The target is a protein of the death-on-curing (Doc) toxin family, from an unclassified member of the bacterial group Candidatus Dependentiae; the sequence shown may be one domain of it. Toxins of this kind belong to toxin-antitoxin pairs, in which a partner antitoxin holds the toxin in check.

Target sequence: MTKSIKFLQAKEILEIHKNIIETYGGALGIRSNHLFLSAIAQPEFKIQNKYVHKNIYLMTAAYLFHLIKNHPFVDGNKRTSVASALLFLTINKTKINITEKQLTELSLKTATTKITKEKIAAILKK

The binder was a nanobody, a single antibody domain that meets its target mainly through three loops, CDR1, CDR2 and CDR3. Its residues are numbered sequentially along the chain, not by an antibody scheme.

Starting binder sequence: QVQLVESGGGSVQAGGSLRLSCAASGKSLFMRPVGWFRQAPGKEREGVAALFSLLGLTYYADSVKGRFTVSLDNAKNTVYLQMNSLKPEDTALYYCAASKRVGGVTLRPEDYDYWGQGTQVTVSA

Modelled complex:
Amino acid sequence: MTKSIKFLQAKEILEIHKNIIETYGGALGIRSNHLFLSAIAQPEFKIQNKYVHKNIYLMTAAYLFHLIKNHPFVDGNKRTSVASALLFLTINKTKINITEKQLTELSLKTATTKITKEKIAAILKK
Amino acid sequence: QVQLVESGGGSVQAGGSLRLSCAASGKSLFMRPVGWFRQAPGKEREGVAALFSLLGLTYYADSVKGRFTVSLDNAKNTVYLQMNSLKPEDTALYYCAASKRVGGVTLRPEDYDYWGQGTQVTVSA
């Protein structure tokens, strides 16, 4: 990658969560702050100054995966995770062709199965 | 499928205001890019304003910044374009559009898949 990657700030994800609860209902709020912060730290995590998630699709998969698995919100975890993944792609000007239905199905699979971040990334890329 | 119906167009004198509405049926506008476009006679269709409410993103053409505001009433599945300080050059057929993809927000007409019939806005000097 020749351009620096823009990662999501906690405040951006919290605003998305608020919008989702206002739209779909449910209880607003964070169930676990540390699970939230842990999840959003994963996409930018480095070992020896190299990203563990080696491309933008894998970083996007990390947002989706860790927000869903950590379940940090009272309600709206899948929808917030999907929207966070989309925002990350959008601010990094990365186009995807996946439909909202396909992304919803992917989020459910992520929540209910042992799908890997590599598999998620492959689905997002194609 | 998404069906889009614009309303609120009309005639107004320069300096006036209009609010356009675009009611959608079928699919939610909250979860997809929505845009307002306009086409004057003999000109290309151009993007005016765009919104992706799920992500909190809005964009405006330079020619309308500070005068126009795009918004969504999610309960009514209706997007609005508030047009203030109207000028004769704002005269055009205004279209509402939505994308079937969940990609980024643009003012490019080719990135949108569903289109309304248009509503005429005429601004007299």

The site on the target combined two surfaces. One was helical and largely greasy: Ile16, Ile20, Ala83, Leu86, Leu87 and Leu89, with Asn19, Thr23, Tyr24 and Thr90 around them. The other was a more polar loop running from Thr94 to Thr99, which included the positively charged Lys95. The negatively charged Glu100 sat just beyond it.

In the starting design, CDR2 of the binder laid Leu54, Leu55 and Leu57 against the greasy helices. CDR1 placed Phe30 by Asn19, Thr23 and Tyr24, Met31 by Tyr24 and Glu100, and Arg32 in a salt bridge with Glu100. From CDR3, Val102 met Leu86 and Glu100, while Arg108 lay near Lys95, a charge like its own.

Structures and binding outcomes alike were computed, the latter judged from modelled interfaces; nothing here was measured. In each round, substitutions were made on the incumbent, the best design so far, and were kept only if the prediction improved. Try to guess each result before reading on.

## Round 1: L57N

Leu57 sits in the binder's CDR2, where it rested against Leu87 of the target. The substitution put a polar amide in place of a greasy side chain.

Mutant L57N; the predicted target binding was greatly diminished, and the incumbent stayed. The modelling found no reliable placement for Asn57. A likely reason is that a polar group is a poor match for greasy Leu87.

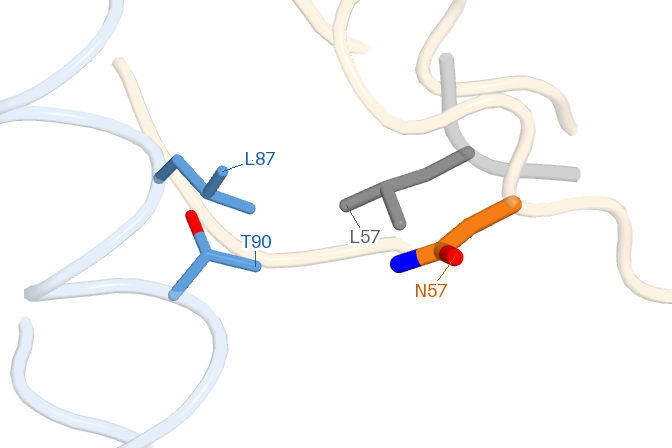
Close-up of L57N, with the old side chain in gray, the new one in orange, and target residues Leu87 and Thr90 in blue. Throughout, dashed lines are the polar contacts of just the one model drawn; the description keeps to bonds found in a majority of the models.

## Round 2: S53G

Ser53, also in CDR2, made only slight contact with the target's Asn19. Glycine removed its small side chain altogether.

Once S53G was introduced, the binder became neither a tighter nor a weaker one, by prediction. The incumbent was retained. Gly53 still grazed Asn19, although the binder's Phe30 lost its own contact with that residue. The serine side chain probably contributed little, so little was lost with it.

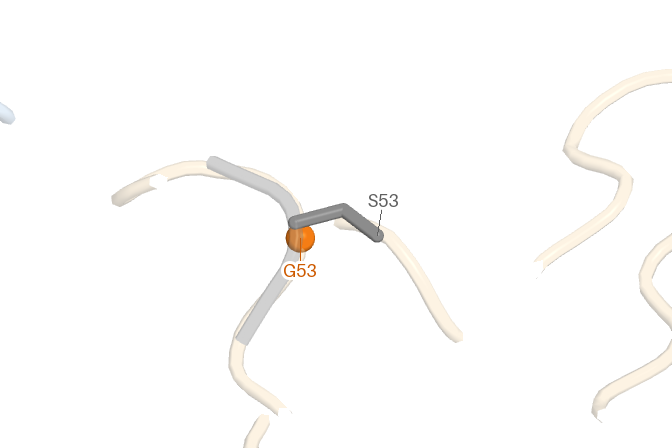
Close-up of S53G; no target residue is close enough to be drawn.

## Round 3: F30G + L55E

Two binder residues changed. Phe30 in CDR1 touched Asn19, Thr23 and Tyr24 of the target; Leu55 in CDR2 lay against Ala83, Leu86 and Leu87. Glycine took away the aromatic ring, and glutamate brought a negative charge to the greasy patch.

Seemingly, the F30G + L55E variant's predicted affinity for the target was far lower than the incumbent's, so neither substitution was kept. No dependable position emerged for either new residue. A charge facing Ala83 and two leucines is a plausible cause, but the loss of the ring may have mattered as much.

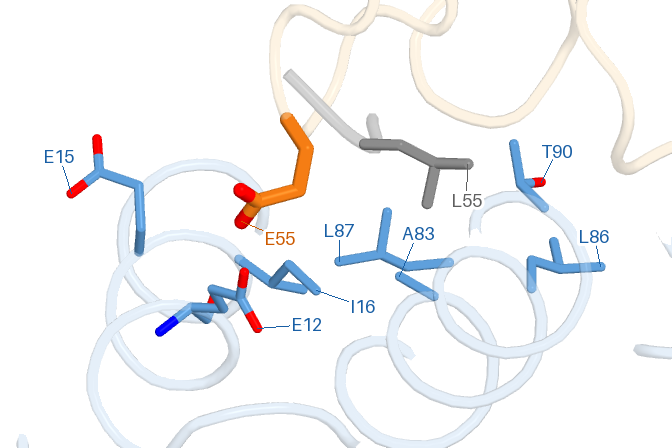
Close-up of L55E, with target residues including Ile16, Ala83, Leu86, Leu87 and Thr90.

## Round 4: F30N + L57Y

Phe30 again began in contact with Asn19, Thr23 and Tyr24, and Leu57 with Leu87. Asparagine replaced the first with a small polar side chain; tyrosine replaced the second with a larger, aromatic one carrying a hydroxyl.

F30N + L57Y vs. the incumbent, on predicted binding: a large advantage to the incumbent, which stood. Neither new side chain could be placed with confidence. Asn30 lacks the ring that had met Tyr24, and Tyr57 is bulkier than leucine; either could be to blame.

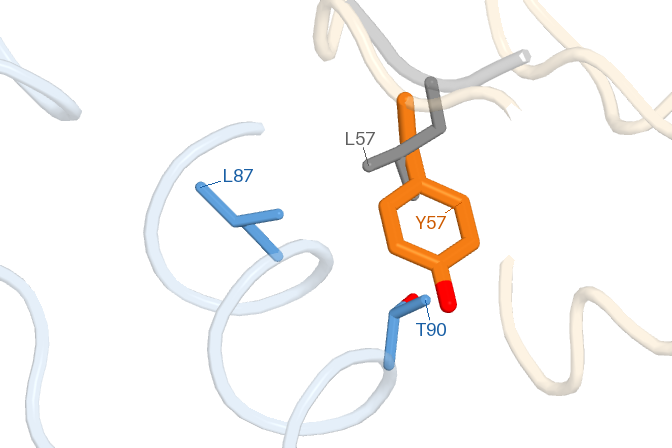
Close-up of L57Y, with target residues Leu87 and Thr90.

## Round 5: L54I + L57G

Both substitutions fell in CDR2. Leu54 touched Ile20 and Ala83 of the target, and Leu57 touched Leu87. Isoleucine kept the greasy character at 54, while glycine left position 57 without a side chain.

Mutant L54I + L57G; the target binding was predicted to be greatly diminished, and the incumbent was unchanged. Again the model gave no trustworthy position for either residue. The missing greasy side chain at 57 is the more drastic chemical change, but the pair does not show which substitution did the harm.

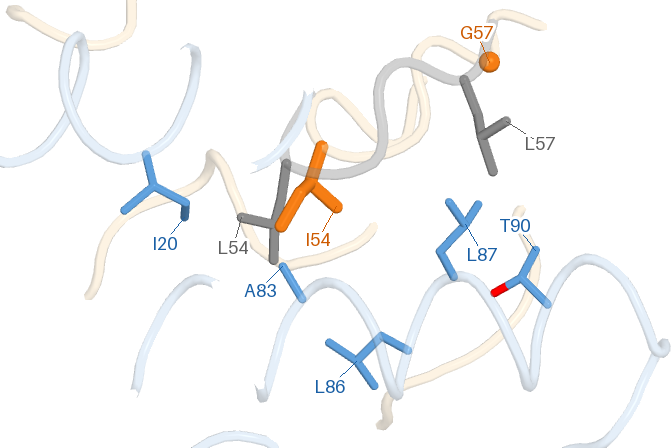
Close-up of L54I + L57G, with target residues Ile20, Ala83, Leu86, Leu87 and Thr90.

## Round 6: G103N + T106S

This round moved to CDR3. Neither Gly103 nor Thr106 had a steady contact with the target. Asparagine added a polar side chain at 103; serine was a slightly smaller relative of threonine at 106.

Once G103N + T106S was introduced, the binder became a tighter one, by prediction. Both substitutions were carried forward into a new incumbent. Asn103 now lightly touched Lys95, Ile96 and Asn97, while Ser106 still met nothing steadily. A polar side chain suits this polar loop, which may explain the gain, though the two changes were not tested apart.

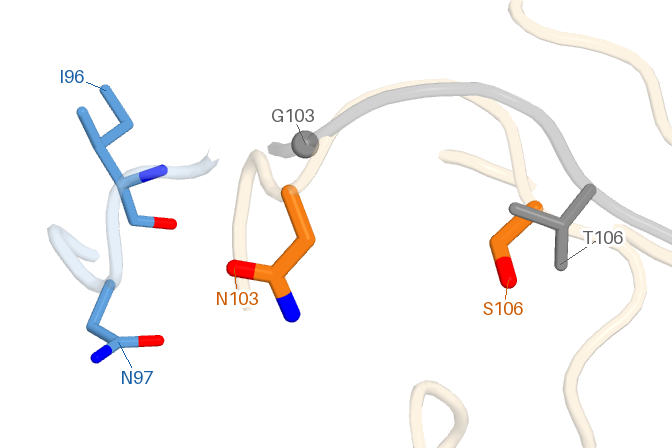
Close-up of G103N + T106S, with target residues Ile96 and Asn97.

## Round 7: N103E + D111P

The newly gained Asn103, with its light contacts to Lys95, Ile96 and Asn97, became glutamate. Asp111, also in CDR3, formed a salt bridge with the target's Lys95 and became proline, which has no charge.

Seemingly, the N103E + D111P variant's predicted affinity for the target was lower than the incumbent's, and the incumbent remained. Neither Glu103 nor Pro111 kept a steady contact. Losing the charge pair with Lys95 is a reasonable explanation, but the change at 103 cannot be ruled out.

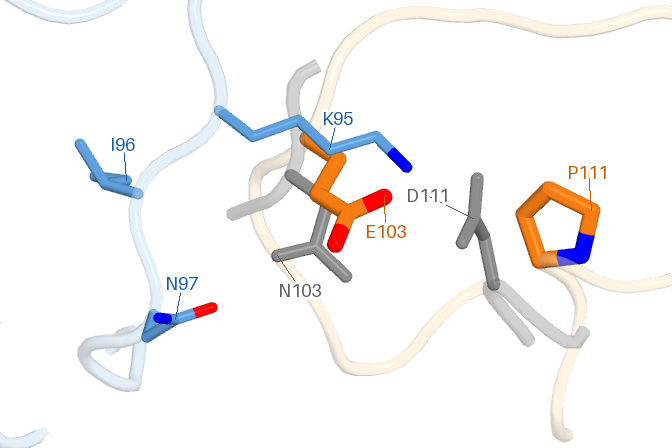
Close-up of N103E + D111P, with target residues Lys95, Ile96 and Asn97.

## Round 8: L57I + R101F

In the incumbent, Leu57 touched both Leu87 and Thr90. Arg101 in CDR3 touched Asn97 and Thr99 and hydrogen-bonded to the backbone of Asn97. Isoleucine was a close greasy relative of leucine; phenylalanine exchanged a positive charge for an aromatic ring.

L57I + R101F vs. the incumbent, on predicted binding: a tie, so the incumbent was kept. Ile57 held Thr90 but not Leu87. Phe101 met Asn97, Ile98 and Thr99 without the hydrogen bond. Elsewhere, Ser53 gained a backbone hydrogen bond to Asn19, and Met31 lost Tyr24. The gains and losses may simply have offset each other.

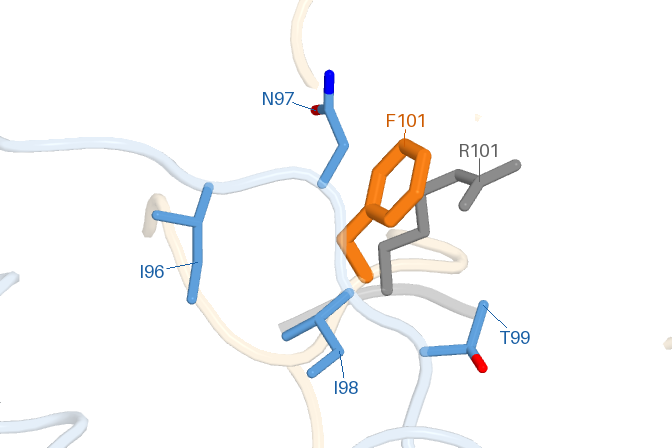
Close-up of R101F, with target residues Ile96, Asn97, Ile98 and Thr99.

## Round 9: L57Y + N103V

Leu57, resting on Leu87 and Thr90, became tyrosine once more, this time with a different partner. Asn103, in light contact with Lys95, Ile96 and Asn97, became valine, which is greasy and cannot hydrogen-bond through its side chain.

Mutant L57Y + N103V; the target binding was predicted to be greatly diminished, and the incumbent held. Neither residue received a reliable placement. The bulk of tyrosine at 57 and the lost polarity at 103 are both possible causes.

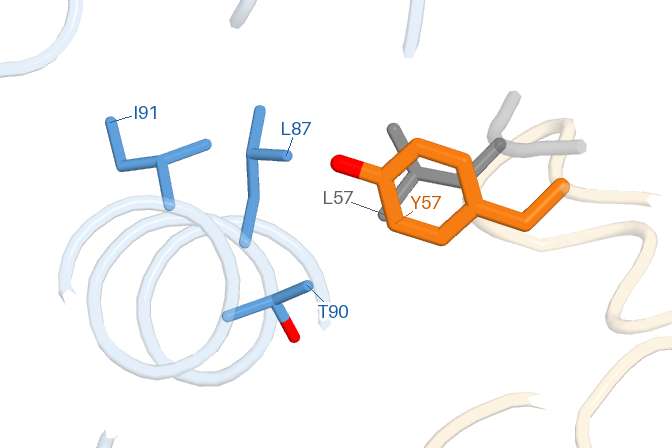
Close-up of L57Y, with target residues Leu87, Thr90 and Ile91.

## Round 10: L57W + Y59H

Leu57 again started on Leu87 and Thr90. Its CDR2 neighbor Tyr59 made slight contact with Thr90. Tryptophan was much larger than leucine; histidine was smaller and more polar than tyrosine.

Once L57W + Y59H was introduced, the binder became a much weaker one, by prediction, and nothing was carried forward. The model could not position either side chain convincingly. Tryptophan may be too large for the space leucine filled, though the histidine was never tested alone.

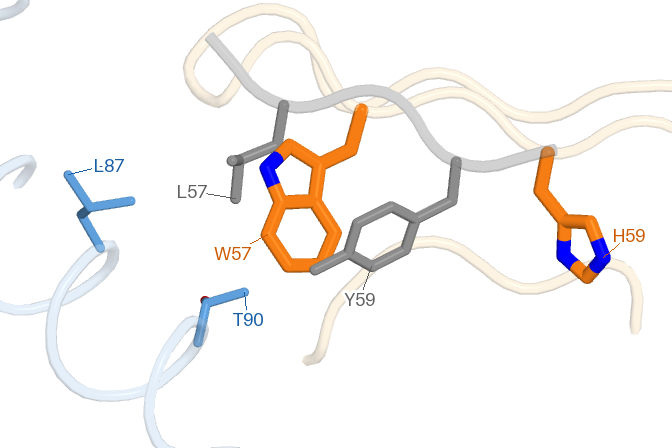
Close-up of L57W + Y59H, with target residues Leu87 and Thr90.

## Round 11: R108I + D111W

Both CDR3 residues lay near the target's Lys95. Arg108 carried the same charge as that lysine, while Asp111 paired with it in a salt bridge. The substitutions replaced both with uncharged, greasy side chains.

Seemingly, the R108I + D111W variant's predicted affinity for the target was far lower than the incumbent's, and the incumbent stayed. No confident arrangement was found for either residue. Removing Asp111 also removed the attraction to Lys95, a likely contributor, but the pair leaves the blame shared.

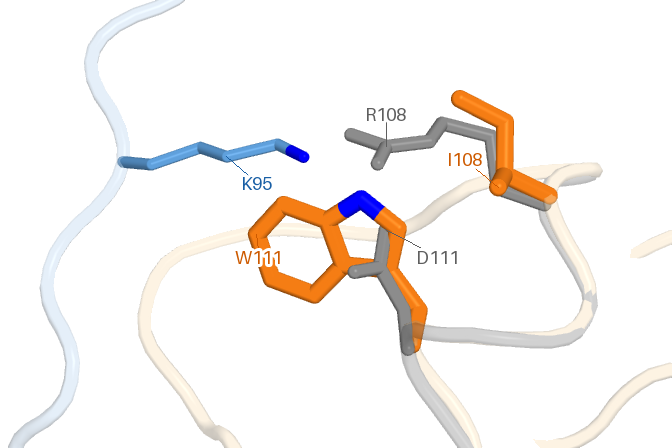
Close-up of R108I + D111W, the variant laid onto the earlier design's pose, with target residue Lys95.

## Round 12: S53T + R108E

Ser53 just grazed Asn19, and Arg108 sat near the like-charged Lys95. Threonine was a modest enlargement at 53; glutamate reversed the charge at 108.

S53T + R108E vs. the incumbent, on predicted binding: a tie, and the incumbent was retained. Thr53 made the same slight contact as before. Glu108 had the charge to attract Lys95, yet formed no steady contact with the target, which may be why the reversal brought no benefit.

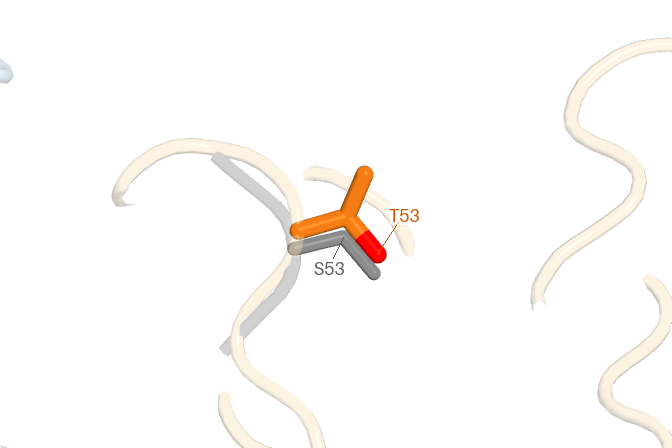
Close-up of S53T; no target residue is close enough to be drawn.

## Round 13: R32K

Arg32 in CDR1 held a salt bridge with the target's Glu100. Lysine kept the positive charge on a different side chain.

Mutant R32K; the target binding was predicted to be enhanced, and the substitution was carried forward into a new incumbent. Lys32 preserved the salt bridge. Ser53 gained a backbone hydrogen bond to Asn19, while Met31 lost Tyr24 and Val102 lost Ile98. The retained charge explains why lysine was tolerated, but the contacts do not clearly explain why it did better.

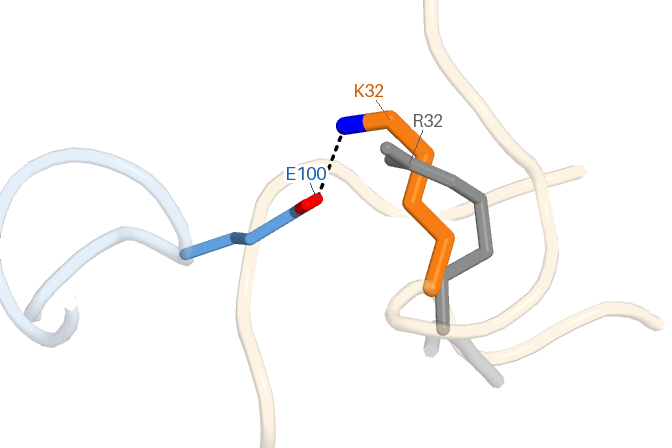
Close-up of R32K, with target residue Glu100.

## Round 14: S53H + R108Y

Ser53 now made a backbone hydrogen bond to Asn19, and Arg108 was still near Lys95. Histidine brought a larger ring to 53; tyrosine removed the charge at 108.

Once S53H + R108Y was introduced, the binder became a weaker one, by prediction, and the incumbent stood. His53 only grazed Asn19, the hydrogen bond gone, and Tyr108 found no steady contact. Arg101 also lost its contact with Asn97. The missing hydrogen bond may have contributed, but the two substitutions were not separated.

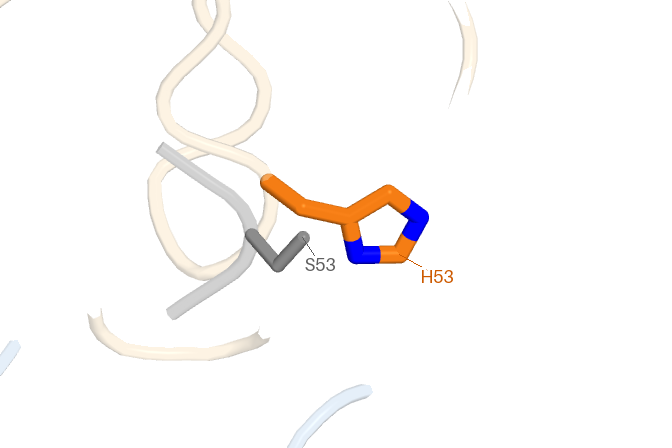
Close-up of S53H; no target residue is close enough to be drawn.

## Round 15: L55M

Leu55 lay against Ala83, Leu86 and Leu87. Methionine was also greasy, but longer and more flexible.

Seemingly, the L55M variant's predicted affinity for the target was far lower than the incumbent's, and the incumbent was kept. Met55 had no reliable placement, so there were no contacts to explain the size of the drop. As the only change, it does suggest that greasiness alone is not enough here; the shape of leucine may matter too.

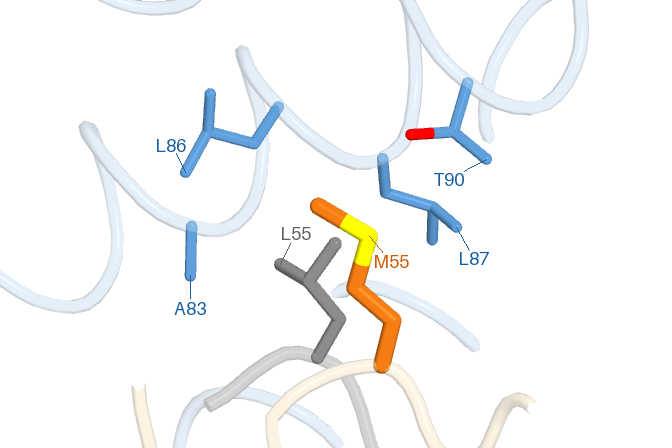
Close-up of L55M, with target residues Ala83, Leu86, Leu87 and Thr90.

## Round 16: M31T + V105L

Met31 in CDR1 touched the target's Glu100, while Val105 in CDR3 had no steady contact. Threonine made position 31 smaller and polar; leucine made position 105 slightly larger and still greasy.

M31T + V105L vs. the incumbent, on predicted binding: advantage to the variant. Both substitutions were carried forward into a new incumbent. Thr31 hydrogen-bonded to Glu100, and Leu105 lightly touched Thr90. Arg101 traded Asn97 for Lys95, and Asn103 gained a hydrogen bond to the backbone of Thr94. A polar threonine suits a charged glutamate better than methionine does, though Leu105 may share the credit.

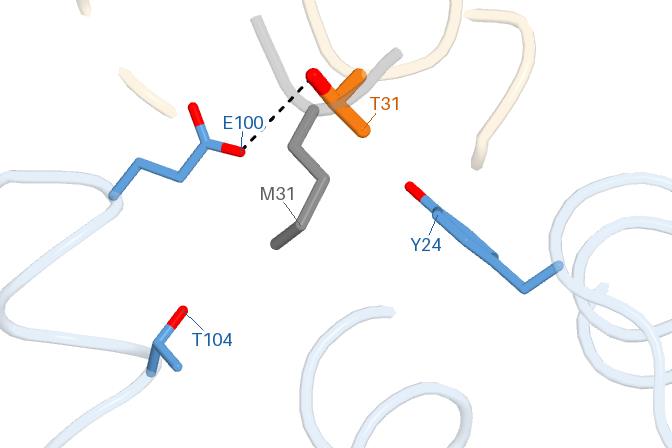
Close-up of M31T, with target residues Tyr24, Glu100 and Thr104.

## Round 17: F30Y + V102L

Phe30 touched Asn19, Thr23 and Tyr24; Val102 in CDR3 touched Leu86, Ile96 and Glu100. Tyrosine added a hydroxyl to the ring, and leucine slightly enlarged the other side chain.

Mutant F30Y + V102L; the target binding was predicted to be greatly diminished, and the incumbent remained. Tyr30 kept only Thr23, and Leu102 lost Ile96. Leu54 lost Ala83 and Arg101 lost Lys95, despite a new backbone hydrogen bond from Leu54 to Asn19 and a new contact between Asn103 and Ile96. The added polarity at 30 and bulk at 102 may each have disturbed the fit.

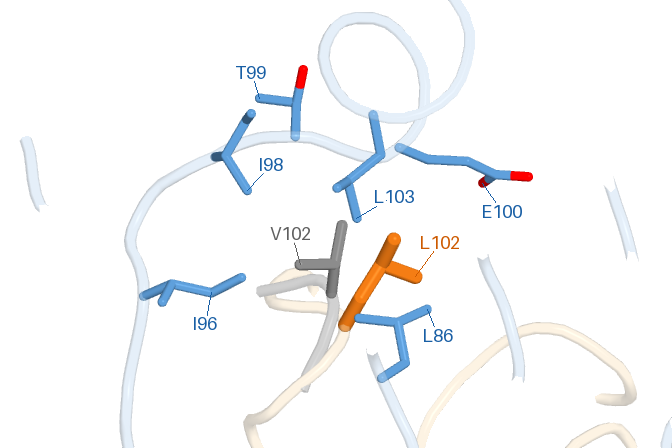
Close-up of V102L, with target residues including Leu86, Ile96, Ile98, Thr99 and Glu100.

## Round 18: F30S + K32E

Phe30 again touched Asn19, Thr23 and Tyr24. Lys32 no longer had a steady contact in the incumbent's model. Serine removed the ring at 30, and glutamate reversed the charge at 32.

Once F30S + K32E was introduced, the binder became a weaker one, by prediction, and the incumbent was unchanged. Ser30 only grazed Thr23, and Glu32 sat near the like-charged Glu100. Leu54 gained contact and a backbone hydrogen bond with Asn19, and Leu105 met Thr90, but contacts from Leu54 to Ala83, Arg101 to Lys95 and Val102 to Ile96 disappeared. Repulsion at Glu100 and the lost ring are both plausible causes.

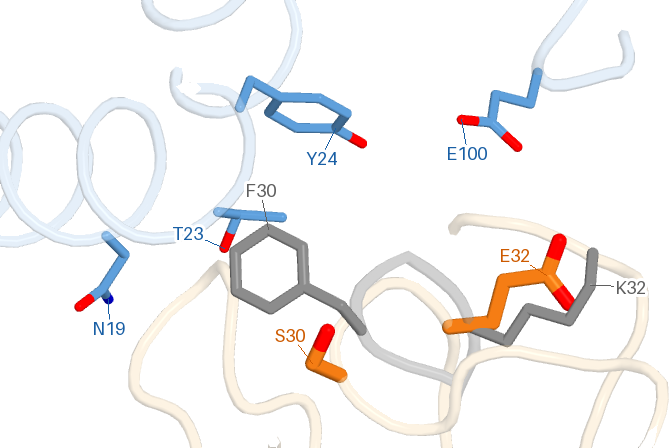
Close-up of F30S + K32E, with target residues Asn19, Thr23, Tyr24 and Glu100.

## The best design

The overall best was the design from Round 16. It carried G103N, T106S, R32K, M31T and V105L, and was predicted to bind far better than the start.

Best binder sequence: QVQLVESGGGSVQAGGSLRLSCAASGKSLFTKPVGWFRQAPGKEREGVAALFSLLGLTYYADSVKGRFTVSLDNAKNTVYLQMNSLKPEDTALYYCAASKRVNGLSLRPEDYDYWGQGTQVTVSA

Its modelled interface was confident. Phe30 and the three CDR2 leucines kept their places on the helices, Thr31 hydrogen-bonded to Glu100, and Asp111 paired with Lys95. Arg101 and Asn103 hydrogen-bonded along the target's loop.

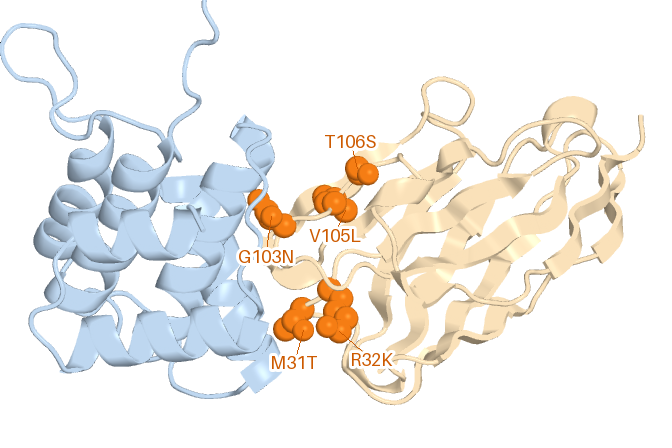
The whole final complex, with the target in pale blue, the binder in pale orange, and the side chains that differ from the start as orange spheres.

## What this target wants from a binder

The predictions favor a greasy CDR2 against the target's helices. At position 57, leucine is the safe choice: asparagine alone was heavily penalized, and glycine, tyrosine and tryptophan all failed in pairs, while isoleucine was tolerated alongside R101F. At 55, leucine itself is favored, since even methionine alone cost a great deal. Leu54 also faces greasy residues, but its one replacement was never isolated.

At position 30, phenylalanine is favored. Glycine, asparagine, tyrosine and serine all accompanied losses, though always with a second change.

Near Glu100, the predictions favor a positive charge at 32, with lysine ahead of arginine, and probably a small polar residue such as threonine at 31. A negative charge at 32 is best avoided, although it was tested only alongside F30S.

Along the polar loop, asparagine at 103 and aspartate at 111, opposite Lys95, look worth keeping; the evidence for both comes from paired changes. Valine at 102 also appears to fit, with the same doubt. Positions 53 and 108 look more forgiving, since several changes there made no predicted difference, but not every replacement was harmless in combination.